# Minibinder variants against methionine sulfoxide reductase MsrB

A tryptophan, with a pair of prolines close by, marked the site on the peptide methionine sulfoxide reductase MsrB where a 74-residue helical minibinder was modelled. Every structure and binding effect described here was predicted by computation, and nothing was measured.

Target sequence: MTVPRLFLLLALAALAMPASAQTDAELRQRLTPMQYRVTQEDATEPPFRNAYWDHDEDGIYVDVVSGEALFSSKDKYTSGTGWPSFTRPLSPRAIRTVTDRSGGMVRTEVRSRRADSHLGHVFNDGPRPTGKRYCMNSAALRFIPAARLRAEGYARYAPLFE

Starting binder sequence: SKALNELMSALYYELQERYGASRGDYLYQGIARRGQFIRPEYPRFKKAGASEAALRDAADRFAAVVEEVKRILQ

Predicted complex (target, then binder):
């Protein structure tokens, strides 16, 4: 072994830097104003005037910033609130939760793990099987149709729809 | 149901204006959640192939939600 094991491990760690390290200028150029305000500034998009509140095609929803996989159509349902709602994420590791005390009320904010995008909030009034309602902003999400999963680098999720 | 969506959207912004973002959202979510189980597109209701009696009951519950929203907006 001609290279110190410690040096190789440090080099591998450096290569694991998250994609969310994009500059603000790059994000503003690539994201729409609503996508930027939601993901970067914790805004909430209008109810019933967003891409996915009534969307029911098979596929997955990924972070619009990083492309990290977040939710499946298999877990999506119509909540009647005017935003897309899910009973669970694709993986518990796909998201993280933060206590939100704004306005004197306690809510649970949901953020993406890699990009740290604001996604929305999770509530305990959801249907079976989880009792959870992940109430997400469409502007934080990009839909990948089931037929496109393999082509777009999401092959690991294609079996969910076969 | 387009008219209902517009009513619920108006309710959302009224609650935001009166109570601020967090408290307004909390109240909106509670009202919208109650309306959820009376909407025909709710997955459980839809998959069950709702009977005429179930649809009539859903319509009656929906009318009650509409009246409550009207009271809030006064």

In the starting model, helix 1 of the binder lay against the target's Pro47, Phe48 and Trp83. Helix 2 also reached Trp83, along with target residues including Thr81, Met105, Arg107, Asp125 and Arg133. Each trial made one or two mutations in the working design, meaning the best binder up to that point, and was compared with it.

## The surface around the target's Trp83

Trial 1 changed Gln29 to Tyr in helix 2 and scored below the working design. The glutamine had rested against the target's Phe123 and formed a hydrogen bond with its Arg133. The tyrosine variant could not be placed reliably on the target, so its contacts were unknown. A rigid ring may have been too bulky for the space.

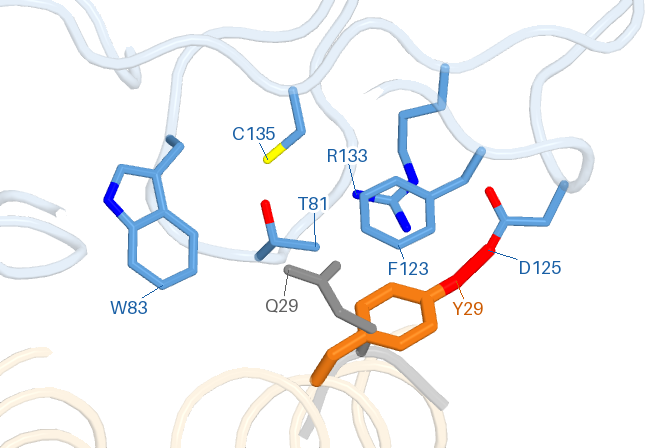
Gln29 to Tyr, with the old side chain in gray, the new one in orange, and target residues including Trp83, Phe123 and Arg133 in blue. The close-ups each come from a single predicted structure, whose polar contacts are dashed; the discussion ignores those that don't recur across predictions.

In trial 2, Tyr12 to Leu in helix 1 was predicted to bind far more weakly. The tyrosine ring had lain against the target's Pro47 and Trp83, and the leucine variant gave no dependable binding geometry. Aromatic faces pair well with proline and tryptophan rings, which suggested that hydrophobicity alone was not enough here.

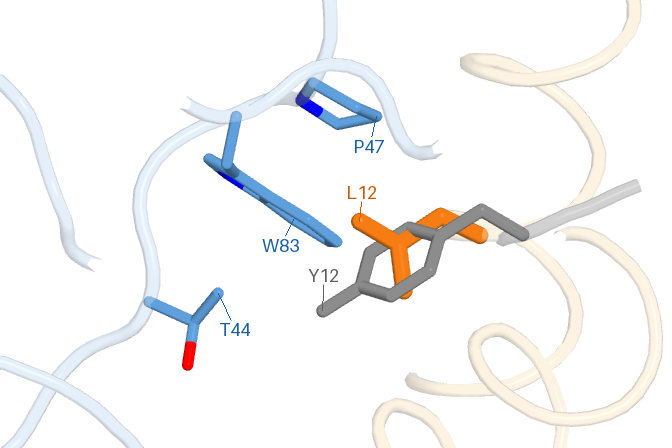
Tyr12 to Leu, beside the target's Thr44, Pro47 and Trp83.

Trial 3 combined Gln29 to Tyr with Glu41 to Arg, both in helix 2, and the pair scored below the working design. Glu41 had made no lasting contact with the target, and the new complex was too uncertain to interpret. Reversing this charge did not rescue the tyrosine at position 29.

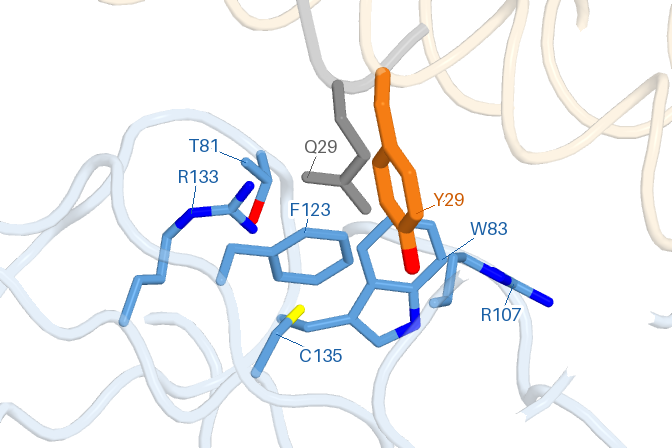
Gln29 to Tyr, among target residues including Arg107, Phe123 and Arg133.

Asn5 to Met and Tyr12 to Ile, made together in helix 1 for trial 4, were predicted to bind more weakly. Asn5 had touched the target's Phe48, but neither new side chain could be located with confidence. Loss of the ring at position 12 was a plausible cause, although the two effects could not be separated.

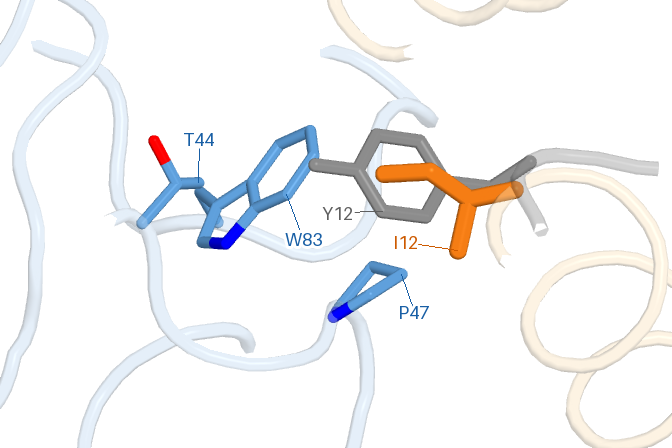
Tyr12 to Ile, with the target's Thr44, Pro47 and Trp83.

Trial 5, Tyr12 to Val, scored far below the working design. Again the model settled on no clear arrangement. Valine is short and branches near the backbone, so it probably could not span the target's Pro47 and Trp83 as tyrosine had.

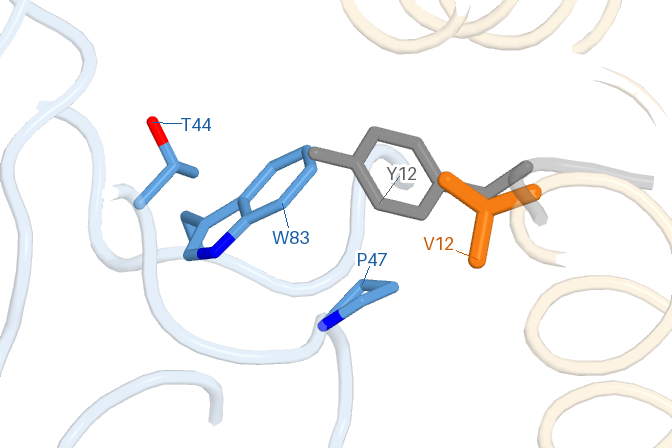
Tyr12 to Val, near the target's Thr44, Pro47 and Trp83.

With Tyr28 to His in helix 2, the binder of trial 6 was predicted to bind much more weakly. Tyr28 had nestled against the target's Thr81 and Trp83 and hydrogen-bonded to the Thr81 backbone. No trustworthy placement emerged for the variant. Histidine is also aromatic, but it may have been too short to supply both the packing and the bond.

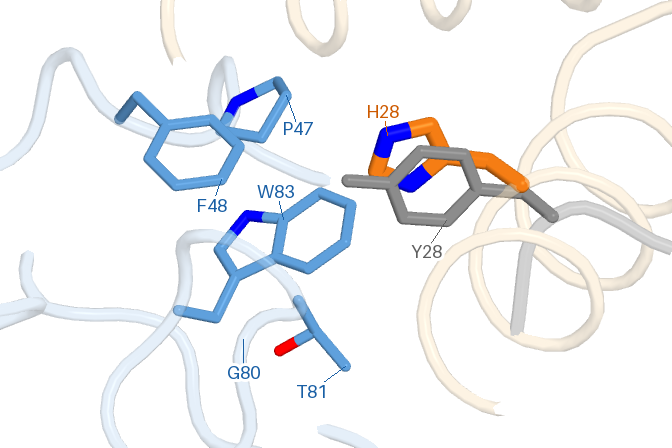
Tyr28 to His, with target residues including Pro47, Thr81 and Trp83.

## The target's Met105 and its proline loop

Trial 7 changed Tyr26 to Glu in helix 2 and scored about level with the working design, which remained the starting sequence. Both side chains leaned on the target's Met105, so that contact did not seem to need a ring. Elsewhere, the binder's Tyr13 and Tyr42 picked up contacts with the target's Pro46 and Thr78, respectively, without a net benefit.

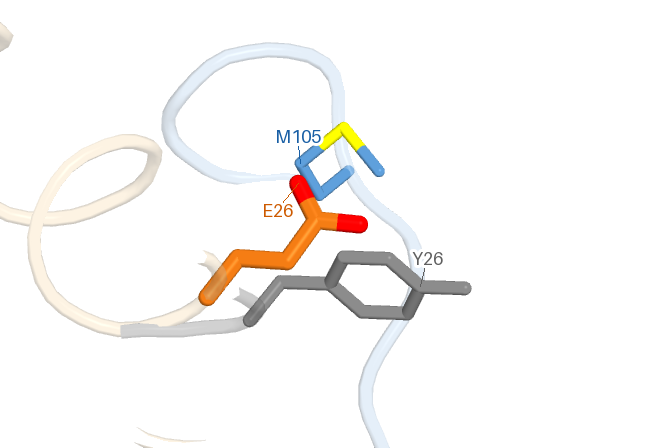
Tyr26 to Glu, next to the target's Met105.

Tyr12 to Trp, in trial 8, was predicted to bind far more tightly. The indole kept the contacts with the target's Pro47 and Trp83 and extended along its loop to Thr44, Glu45 and Pro46. The binder's Tyr13 also met that Pro46, while its Asp25 traded a salt bridge with the target's Arg107 for packing and a hydrogen bond with Thr44. Taken with the leucine, isoleucine and valine variants, this suggested that the loop favored a broad, flat aromatic surface. Trp12 was carried forward.

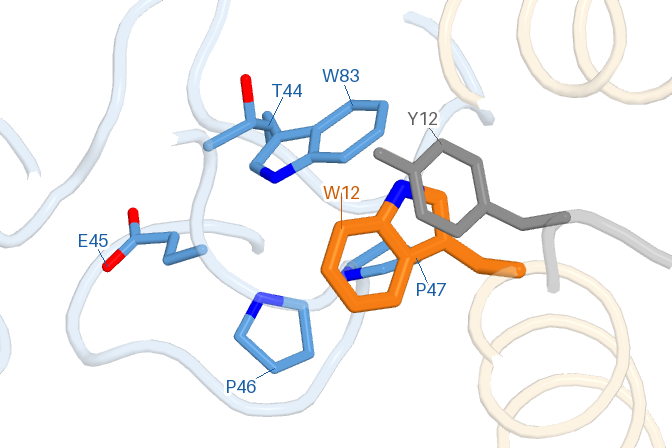
Tyr12 to Trp, with the target's Thr44, Glu45, Pro46, Pro47 and Trp83.

Trial 9 paired Tyr13 to Ile in helix 1 with Pro40 to Glu in helix 2, and scored far above the working design. Ile13 gave up the contact with the target's Pro46, and Glu40 only grazed its Thr78, where the proline had made no stable contact. The binder's Gln36 now lay against the target's Ser79 and Gly80, and its Asp25 returned from the target's Thr44 to Arg107. The mutated residues' own contacts explained little. Removing a proline may have steadied helix 2, but neither mutation was tested alone, and both were kept.

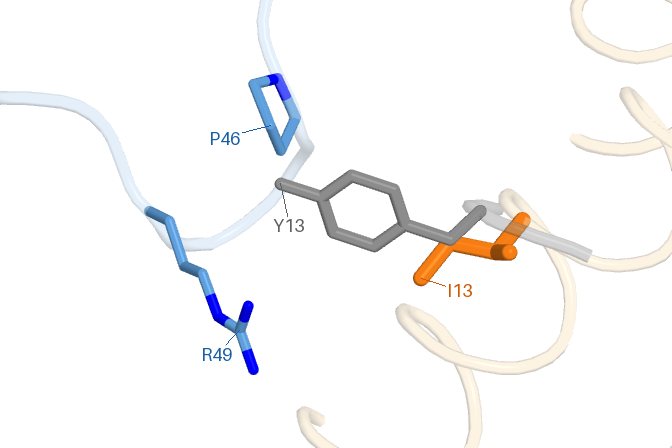
Tyr13 to Ile, near the target's Pro46 and Arg49.

## Helix 2 and the target's Asp125 loop

In trial 10, Phe37 to Asn in helix 2 left predicted binding essentially unchanged and was not kept. The phenylalanine had only brushed the target's Asp125, and the asparagine had no persistent partner, so there was apparently little to lose.

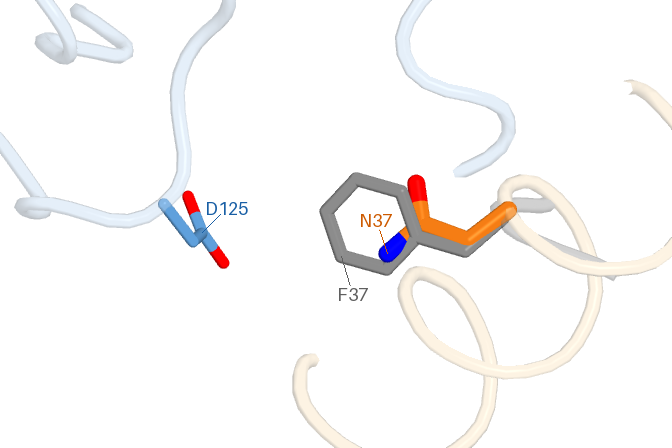
Phe37 to Asn, near the target's Asp125.

Trial 11 made Asn5 to Leu in helix 1 and Arg33 to Tyr in helix 2, and scored far below the working design. Leu5 kept the contact with the target's Phe48 and added Trp53. In the working design, Arg33 formed a salt bridge with the target's Asp125, hydrogen-bonded to the backbone at Ser79 and Asp125, and lay against Thr81, Asp125 and Arg133. Tyrosine retained only the packing and backbone bond at Asp125. That thinner network was a likely cause, though the trial did not isolate it.

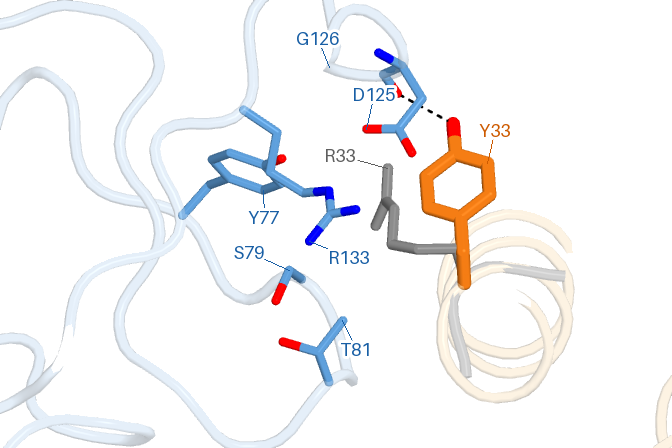
Arg33 to Tyr, among target residues including Ser79, Thr81, Asp125 and Arg133.

Trial 12, Pro43 to Ala in helix 2, scored above the working design. Neither residue was in regular contact with the target, so contacts did not explain the gain. Proline lacks the backbone amide hydrogen used in helical hydrogen bonds, and alanine may have supported the helix better. Ala43 joined the working design.

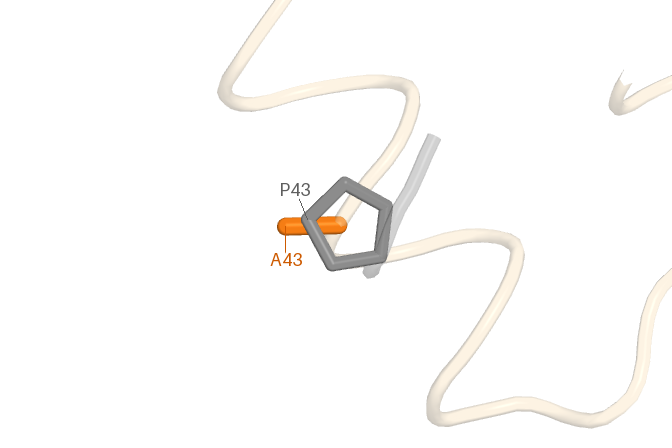
Pro43 to Ala, with no target residue near enough to be drawn.

Arg33 to Tyr was made alone in trial 13 and was predicted to bind more weakly. The ring lay against the target's Ser79, Asp125 and Arg133 and kept the Asp125 backbone bond, but the salt bridge, the Ser79 backbone bond and the Thr81 contact were gone. Arginine's charge and hydrogen bonds seemed to outweigh any cost of sitting near the target's likewise positive Arg133.

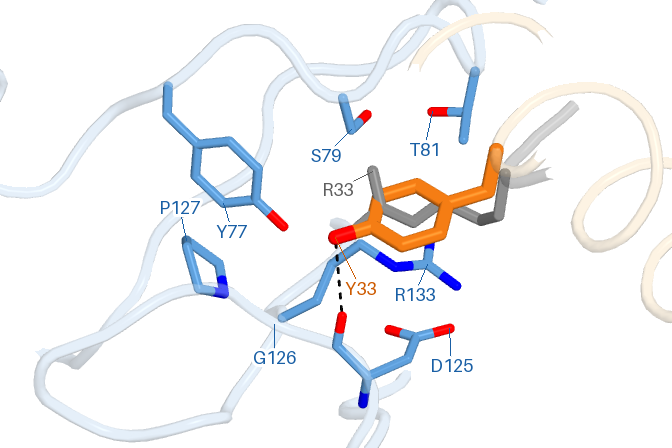
Arg33 to Tyr, with target residues including Ser79, Asp125, Pro127 and Arg133.

Trial 14 brought together Arg33 to His and Gln36 to Tyr in helix 2, and the variant scored below the working design. His33 held only the packing and backbone bond at the target's Asp125. Tyr36 covered the target's Tyr77, Thr78 and Ser79, where glutamine had met Ser79 and Gly80, and the binder's Ser9 lost a hydrogen bond to the target's Pro47 backbone. Histidine is shorter than arginine and mostly neutral, which fitted the earlier losses at position 33, but Tyr36 could also have contributed.

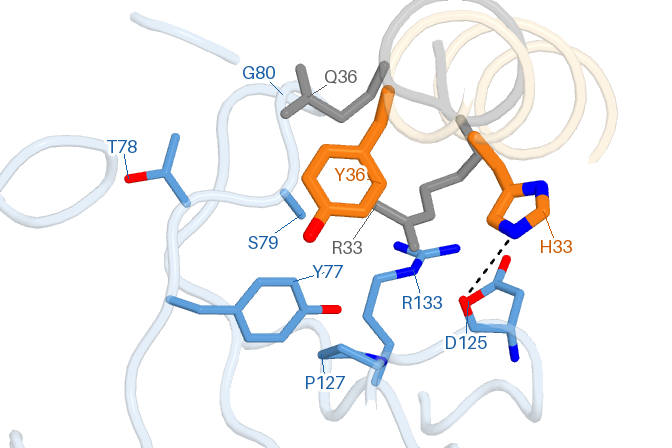
Arg33 to His and Gln36 to Tyr, with target residues including Tyr77, Ser79 and Asp125.

## Polar contacts across both helices

For trial 15, Gln29 to Ser scored about the same as the working design and was not adopted. Serine lost the contacts with the target's Phe123 and Arg133 and scarcely reached its Trp83. The binder's Asp25 switched from the target's Arg107 to Thr44, while its Trp12 and Arg33 stopped packing against the target's Thr44 and Asp125, respectively. Since glutamine's contacts appeared dispensable, bulk became the likelier explanation for the earlier tyrosine result.

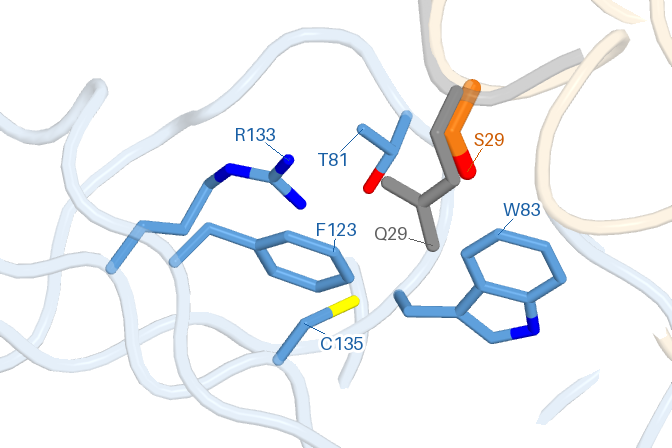
Gln29 to Ser, among target residues including Trp83, Phe123 and Arg133.

Trial 16 lengthened two side chains, Asn5 to Gln in helix 1 and Asp25 to Glu in helix 2, with no clear change in predicted binding. Gln5 reached the target's Trp53 as well as Phe48. Glu25 kept the salt bridge to the target's Arg107 while touching and hydrogen-bonding to Thr44. These gains may have been offset, because the binder's Ser9 lost its backbone bond and its Trp12 lost contact with the target's Thr44. Neither mutation was kept.

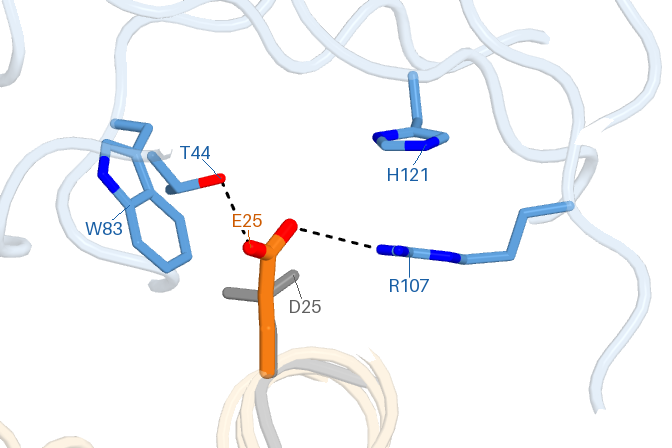
Asp25 to Glu, with the target's Thr44, Trp83, Arg107 and His121.

Ser9 to Thr in helix 1, trial 17, scored on a par with the working design. Threonine preserved the hydrogen bond to the target's Pro47 backbone and added a contact with its Arg49. The shared hydroxyl probably did the same job in both, and serine stayed.

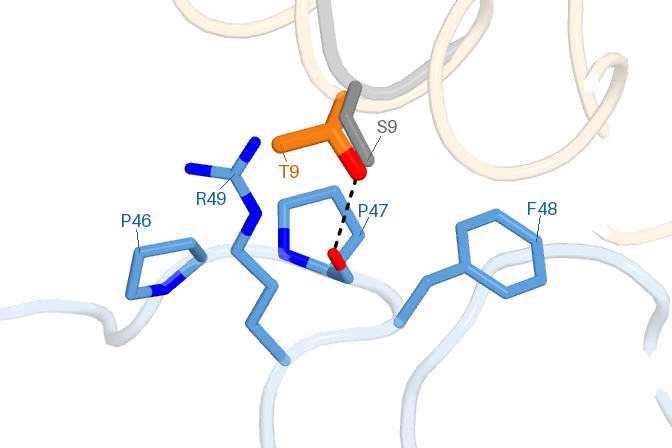
Ser9 to Thr, beside the target's Pro46, Pro47, Phe48 and Arg49.

Trial 18 changed Ser22 to Thr in helix 2 and was predicted to bind about as tightly as the working design. Threonine still touched the target's Ser102 and also reached Gly103, but lacked serine's hydrogen bond to Ser102. The exchange appeared even and was not carried forward.

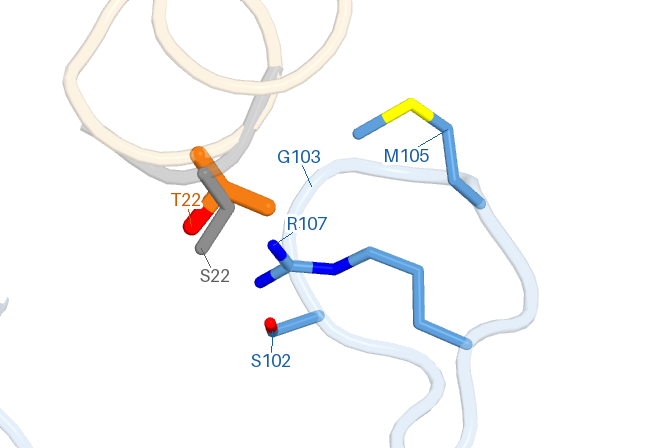
Ser22 to Thr, near the target's Ser102, Gly103, Met105 and Arg107.

## The whole interface

The best design came from trial 12 and carried Tyr12 to Trp, Tyr13 to Ile, Pro40 to Glu and Pro43 to Ala. It scored far above the starting binder, and its interface was predicted with confidence.

Final binder sequence: SKALNELMSALWIELQERYGASRGDYLYQGIARRGQFIREEYARFKKAGASEAALRDAADRFAAVVEEVKRILQ

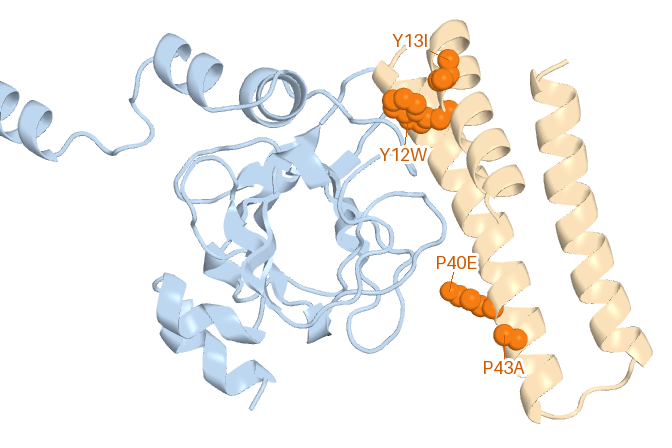
The final complex, with the target in pale blue, the binder in pale orange and the side chains that differ from the start as orange spheres.

The predictions favored an interface carried by binder positions 12, 28 and 33. Position 12 did best with a large aromatic, tryptophan, covering the target's proline loop and Trp83. Position 28 favored tyrosine, which combined ring packing with a hydrogen bond to the target's Thr81 backbone. Position 33 favored a long, positive arginine that paired with the target's Asp125 and bonded to nearby backbone. Alanine was preferred to proline at binder position 43, and Ile13 and Glu40 were favored as a pair.

Binder positions 9, 22, 26 and 37 tolerated the replacements tried, as did 5 and 25 when lengthened together, and position 29 accepted either glutamine or serine. Added contacts at these positions did not by themselves improve predicted binding. The predictions argued against aliphatic side chains at 12, histidine at 28, a bulky tyrosine at 29, and neutral rings in place of the arginine at 33.